Designing a nanobody against a DUF4332 protein

The target is a DUF4332 domain-containing protein from Cyanophyceae: MKFSTTSQTCSSLNFPIDQLPALSTEDCQKLKDHAITNTCTLLQKAGRNKAQKEELAIALGVRFQLLTKWIAFADLARIPAVGCQHCGVIVHSGIVSVEQLAQTPLDKLHKQIMRLQVQNFNRADLCPDIGEMSIWIKQAQQLMTKKIRAVI

The starting nanobody, numbered sequentially along its chain, is: QVKLEESGGGSVQAGGSLRLSCAASGHTYSDYSMGWFRQVPGKEREGVARIYPKYNFTWYADSVRDRFTISQDNAKNTVYLQMNSLKLEDTAIYYCTLRPSSGYSSSRSNYVWGQGTQVTVSS

All structures here are predicted, and each mutation's effect on binding is computed from them rather than measured.

Round 1. Q: What happens with Tyr111→Gly in the binder's CDR3 loop? A: The calculation strongly disfavors it, so the starting design remains the parent, the design on which the next mutation is made. Tyr111 only grazes target Asp129, yet with glycine the nanobody can no longer be placed reliably on the target. So light a contact hardly explains the loss. The ring may support the loop, or glycine may make the backbone too flexible.

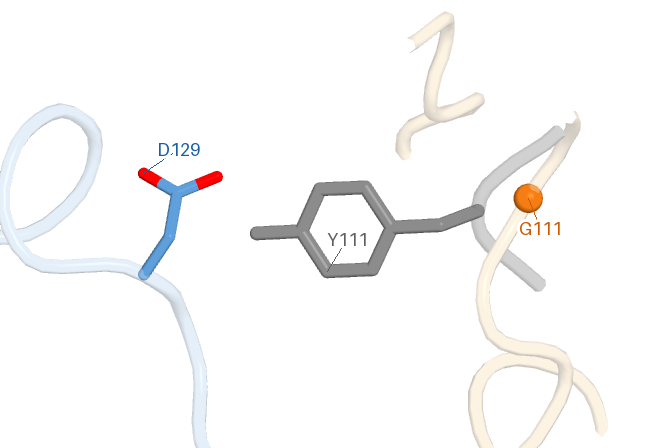
Tyr111→Gly laid onto the parent's pose near target Asp129, with the old side chain gray, the new residue orange and the target's residues blue. Dashes in these pictures mark polar contacts in a single prediction; the text follows the consensus of the predictions, so the two can differ.

Round 2. Q: How does Tyr111→Val fare at the same position? A: It is disfavored, though less than glycine, and the parent stays. The light touch on target Asp129 again gives way to an uncertain pose. Valine's branched side chain may preserve some of the bulk or stiffness that glycine lacks, without matching tyrosine.

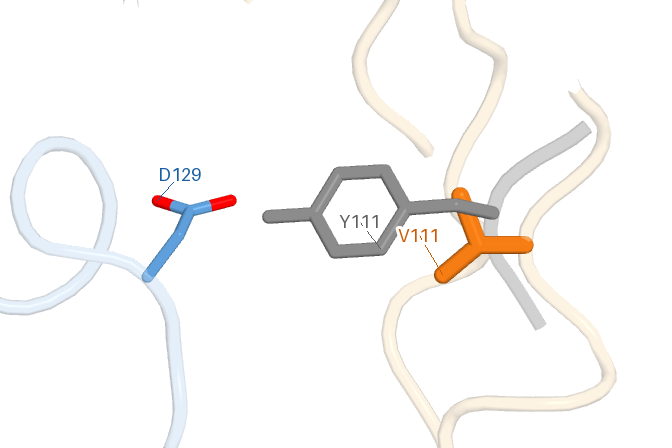
Tyr111→Val beside target Asp129.

Round 3. Q: What does Ser102→Arg do in CDR3? A: The calculation disfavors it, and serine is retained. Ser102 hydrogen-bonds to target His86 through its backbone, while the arginine variant has no dependable pose. Arginine has the same backbone atoms, so the trouble may lie in accommodating its long, charged side chain.

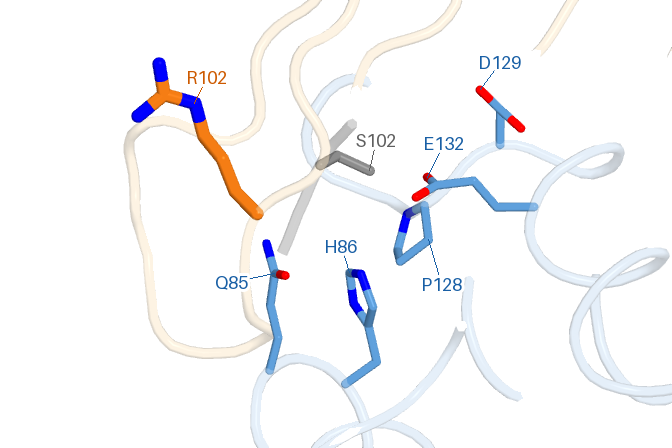
Ser102→Arg among target Gln85, His86, Pro128, Asp129 and Glu132.

Round 4. Q: In the binder's CDR2 loop, what is the effect of Tyr52→Arg? A: This mutation is disfavored and dropped. Tyr52 hydrogen-bonds to target Asp129 and rests against Asp129, Gly131 and Ile135. Arginine could in principle pair with the aspartate, but no convincing complex emerges. A positive charge seems a poor substitute for a ring that packs while presenting a hydroxyl.

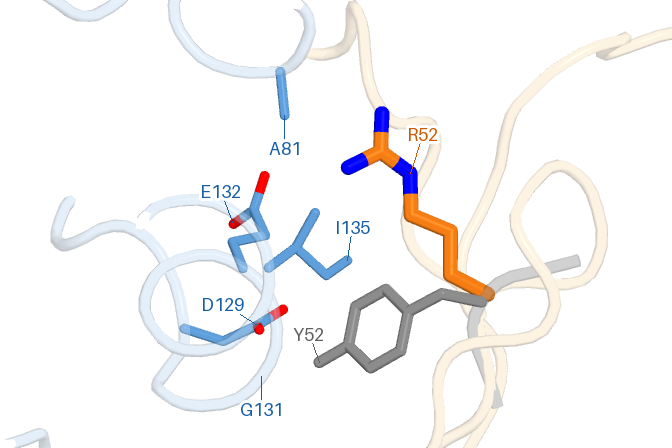
Tyr52→Arg laid onto the parent's pose, near target Asp129, Gly131, Glu132 and Ile135.

Round 5. Q: How does Tyr52→His compare with the parent? A: It is heavily disfavored, and tyrosine stays. With histidine the pose is too uncertain to show any counterpart to the bond with target Asp129 or the packing on Gly131 and Ile135. Histidine is aromatic and can form hydrogen bonds, but it is shorter, which suggests that tyrosine's particular reach and shape matter.

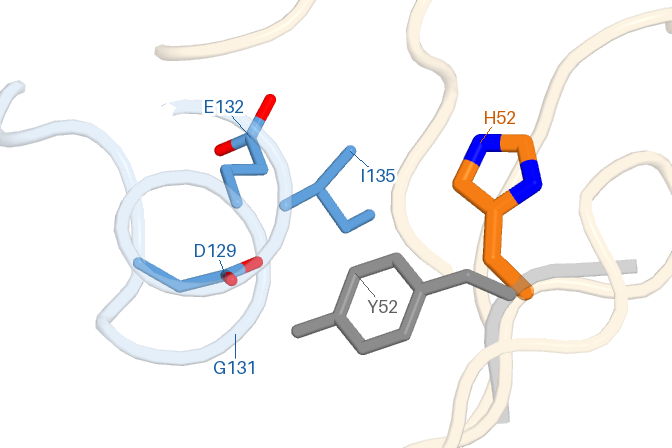
Tyr52→His laid onto the parent's pose, with target Asp129, Gly131, Glu132 and Ile135.

Round 6. Q: What comes of Arg99→Lys + Ser105→Ile, both in CDR3? A: The calculation favors the pair, and this design becomes the parent. Lys99 keeps arginine's hydrogen bond to the backbone of target Cys127 and its salt bridge with Glu132, but gives up the bridge with Asp129. Position 105 has no consistent target contact before or after. Elsewhere, binder Phe57 gains packing on target Gly131, and binder Tyr104 leaves target Val89. These contacts do not clearly explain the gain, and neither mutation can be credited alone.

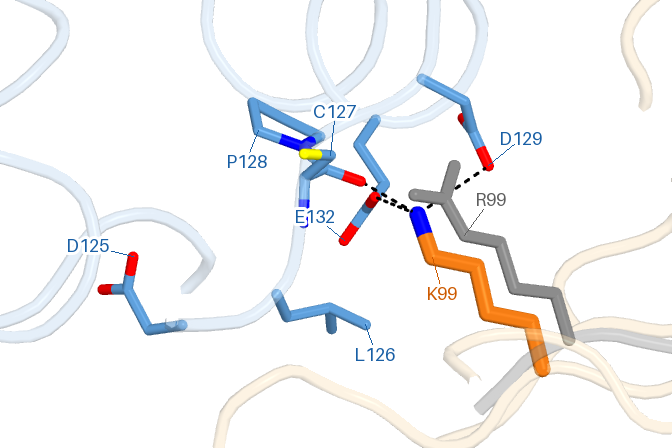
Arg99→Lys with target Asp125, Cys127, Asp129 and Glu132.

Round 7. Q: How does the calculation treat Phe57→Tyr + Pro100→Gly, in CDR2 and CDR3 respectively? A: It strongly disfavors them, leaving the parent unchanged. Phe57 lies against target Gly131, Ser134, Ile135 and Lys138, while Pro100 makes no lasting contact. The variant cannot be positioned with confidence. The added hydroxyl may fit poorly, or trading rigid proline for glycine may loosen CDR3, but this round cannot separate the two.

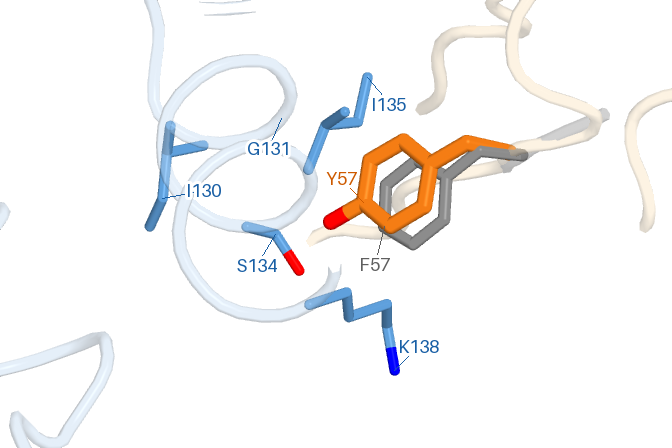
Phe57→Tyr laid onto the parent's pose, near target Gly131, Ser134, Ile135 and Lys138.

Round 8. Q: What about Tyr52→Arg + Ser102→Asp, which puts a charge in each of those loops? A: The pair is disfavored by a wide margin and discarded. In the parent, Tyr52 bonds to target Asp129 and packs against Gly131 and Ile135, and binder Ser102 bonds to target Gln85. The variant has no trustworthy pose. Given round 4, Arg52 probably contributes to the loss, while the share due to Asp102 is unknown.

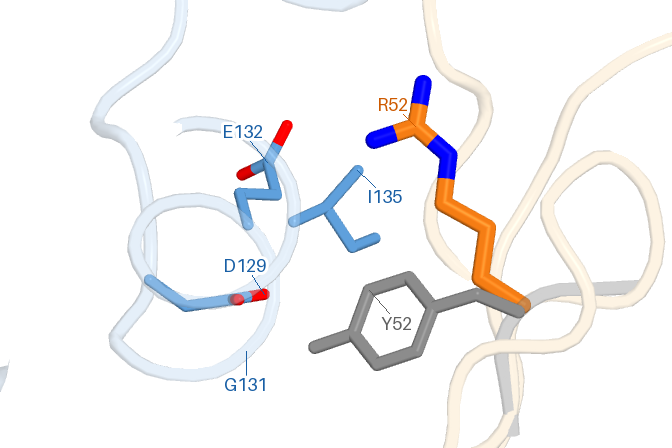
Tyr52→Arg laid onto the parent's pose, beside target Asp129, Gly131, Glu132 and Ile135.

Round 9. Q: What follows from Phe57→Met in CDR2? A: The calculation sharply disfavors it, so phenylalanine remains. The ring covers target Gly131, Ser134, Ile135 and Lys138, whereas methionine leaves the binder's placement in doubt. Both side chains are hydrophobic, so this helical surface seems to prefer a flat, rigid ring to a flexible chain.

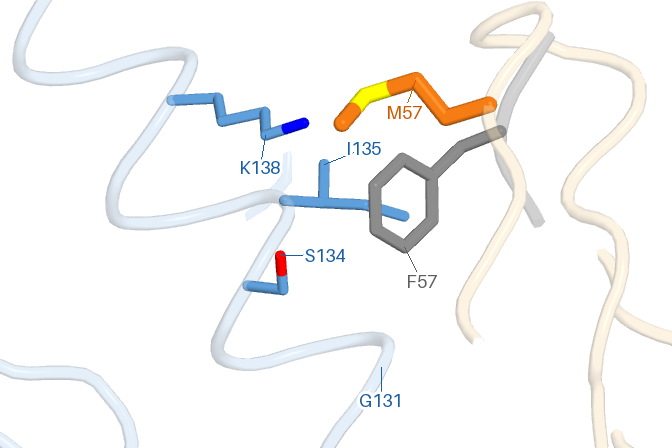
Phe57→Met with target Gly131, Ser134, Ile135 and Lys138.

Round 10. Q: How does the CDR2 pair Tyr52→Ser + Tyr55→Thr perform? A: It is strongly disfavored, and the parent stands. Alongside Tyr52 and its bond to target Asp129, binder Tyr55 leans on target Ala81, Ile135 and Gln139. Both replacements keep a hydroxyl but lose the ring, and no reliable pose results. They are probably too short to reproduce the old contacts, though either could be mainly responsible.

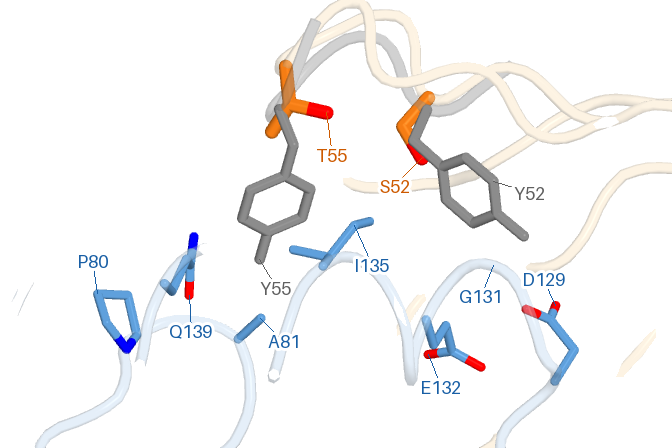
Tyr52→Ser + Tyr55→Thr laid onto the parent's pose, near target Ala81, Asp129, Ile135 and Gln139.

Round 11. Q: What is the result of Trp59→Gln in CDR2? A: The calculation disfavors it heavily, and it is set aside. Trp59 sits against target Ile130 and Gly131, and the glutamine variant finds no well-defined position. Isoleucine is nonpolar and glycine leaves the backbone exposed, so a broad ring plausibly suits this patch better than a small polar amide.

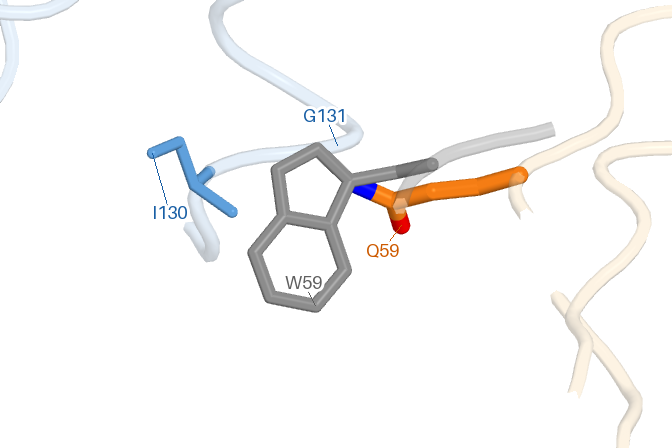
Trp59→Gln next to target Ile130 and Gly131.

Round 12. Q: Where does Arg50→Lys, also in CDR2, leave the design? A: It is strongly disfavored, so arginine is kept. Arg50 merely brushes target Asp129, yet the pose becomes uncertain with lysine, which has the same charge. The contacts do not account for this. Arginine's wider hydrogen-bonding group may help organize neighboring binder residues.

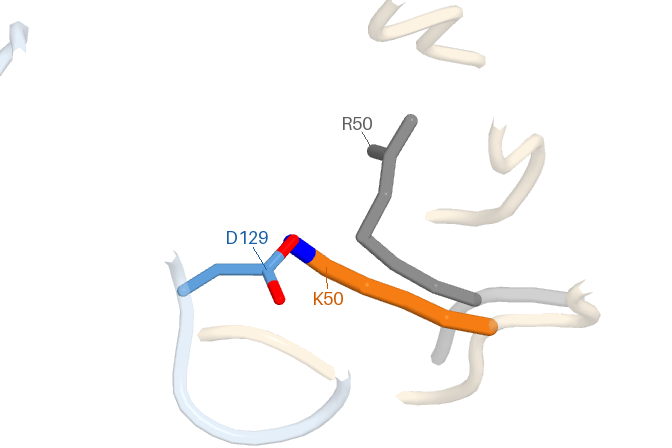
Arg50→Lys near target Asp129.

Round 13. Q: What does the calculation make of Ser101→Ile in CDR3? A: It favors the mutation, which joins Lys99 and Ile105 in the parent. Ser101 has no regular partner on the target, whereas Ile101 packs against target Glu132, and the pose shifts. Glutamate has a nonpolar stretch beneath its charged tip, so isoleucine may help by covering it, although the repositioning could also contribute.

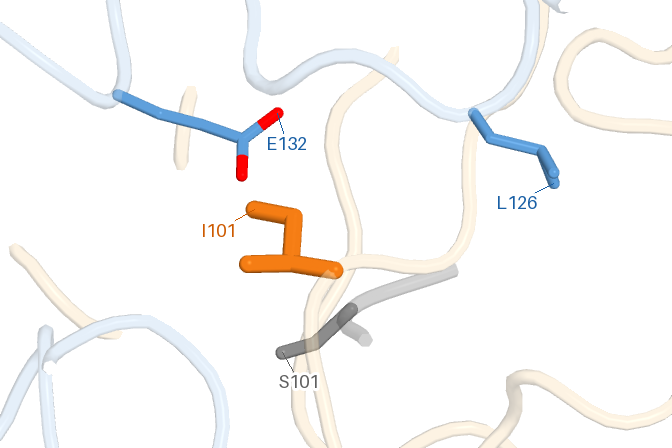
Ser101→Ile with target Leu126 and Glu132.

Round 14. Q: How does this parent respond to Tyr52→Thr + Ser102→Arg? A: The combination is greatly disfavored and is not carried forward. Tyr52 bonds to target Asp129 and packs against Asp129, Gly131, Glu132 and Ile135, while Thr52 meets Ile130 in a shifted pose. Binder position 102 trades a faint contact with target Gln85 for faint ones with Ala81 and Ile135. Binder Ser33 gains a hydrogen bond to target Asp129 and binder Ile101 reaches target Ile135, but binder Tyr55 loses target Ala81 and binder Phe57 loses target Gly131 and Ile135. The new contacts apparently cannot repay the lost aromatic packing.

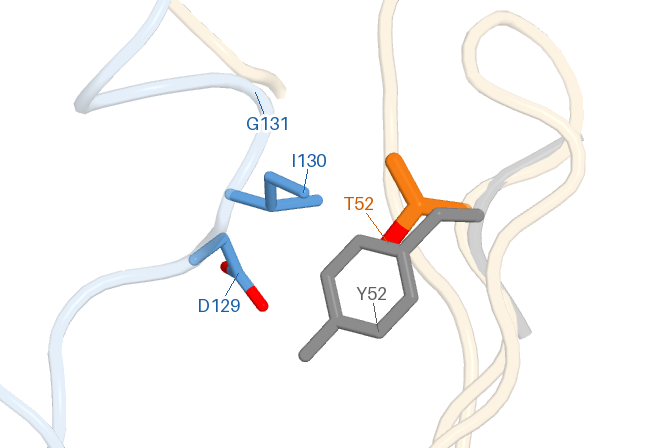
Tyr52→Thr with the parent laid onto the new pose, near target Asp129, Ile130 and Gly131.

Round 15. Q: What happens with Phe57→Ile + Gly103→Thr, in CDR2 and CDR3? A: The calculation strongly disfavors the pair, and the parent is retained. Ile57 still contacts target Ile135 and Lys138 but loses Gly131 and Ser134. Binder Gly103 only skims target Gln85, whereas Thr103 presses on target Ala81 and Gly83, and the pose moves. Losing the ring is a plausible cause, as in round 9, but the new side chain at 103 may also displace the loop.

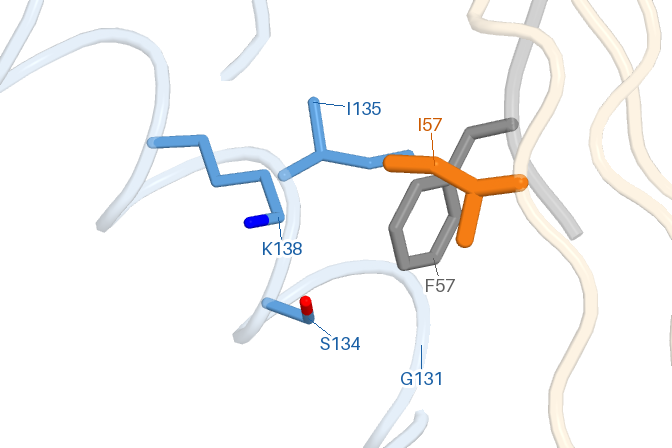
Phe57→Ile beside target Gly131, Ser134, Ile135 and Lys138.

Round 16. Q: What is the effect of Pro53→Gln in CDR2? A: It is favored by the calculation and kept. Neither residue contacts the target consistently, but the pose shifts. Binder Gly103 gains backbone-to-backbone hydrogen bonds with target Pro80 and Cys84, and binder Lys99 gains packing on target Glu132. In exchange, binder Tyr52, Tyr55 and Phe57 lose packing on target Ile135, Ala81 and Ser134, respectively. The benefit is probably indirect, with the removal of proline's constraint letting the binder settle differently.

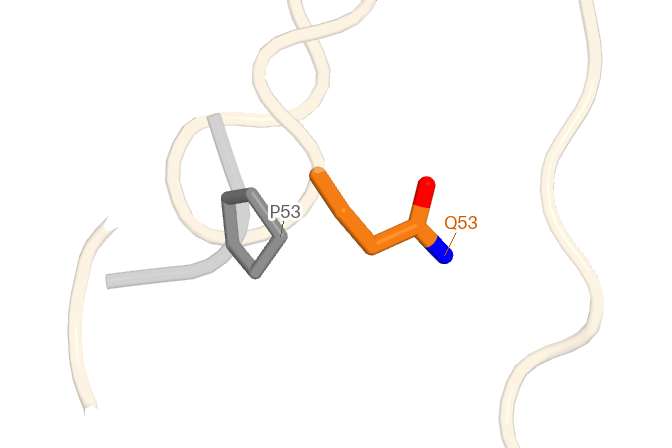
Pro53→Gln, with no target residue close enough to be drawn.

The best design overall carries Pro53→Gln + Arg99→Lys + Ser101→Ile + Ser105→Ile. It is strongly favored over the start, and its interface is predicted with confidence. Its sequence is: QVKLEESGGGSVQAGGSLRLSCAASGHTYSDYSMGWFRQVPGKEREGVARIYQKYNFTWYADSVRDRFTISQDNAKNTVYLQMNSLKLEDTAIYYCTLKPISGYISSRSNYVWGQGTQVTVSS

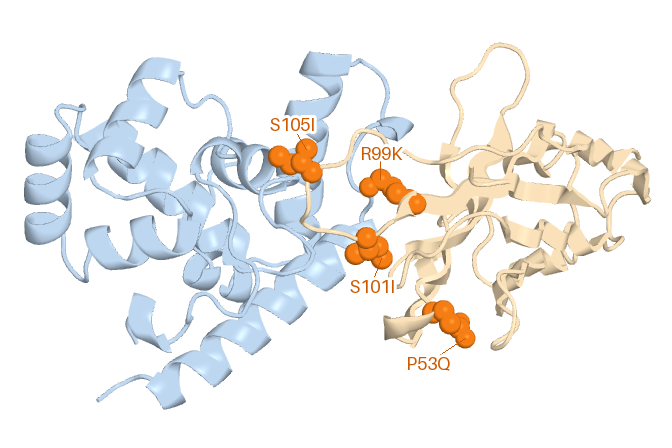
The whole final complex, with the target pale blue, the binder pale orange and the side chains that differ from the start as orange spheres.

Against this target, the predictions favor an aromatic CDR2 laid over the stretch from target Asp129 to Ile135. In the final model, binder Tyr52 hydrogen-bonds to target Asp129 and packs on it and Gly131, while binder Tyr55, Phe57 and Trp59 cover target Ile135, Gly131 and Ile130, respectively. CDR3 supplies further partners for the acidic residues: Lys99 forms a salt bridge with target Glu132, and binder Tyr111 bonds to target Asp129 and rests on Asp125.

The predictions also favor small residues followed by bulky ones in the middle of CDR3. The backbone of Ser102 bonds to target Gln85, and that of binder Gly103 pairs with the backbone of target Pro80, Cys84 and Gln85. Binder Tyr104 then packs against target Leu13 and Phe15, and binder Ile105 against target Gln19, Cys84 and Gln85. Binder Gln53 and Ile101 are favored too, perhaps through their effect on the pose, since neither is among the final model's main contacts.

The changes to avoid, by these predictions, are replacing the binder's aromatic residues at 52, 57, 59 or 111, exchanging Arg50 for lysine, and putting arginine at 102. Mutations at 55, 100 and 103, and aspartate at 102, are tested only in disfavored pairs, so the case against each is less certain.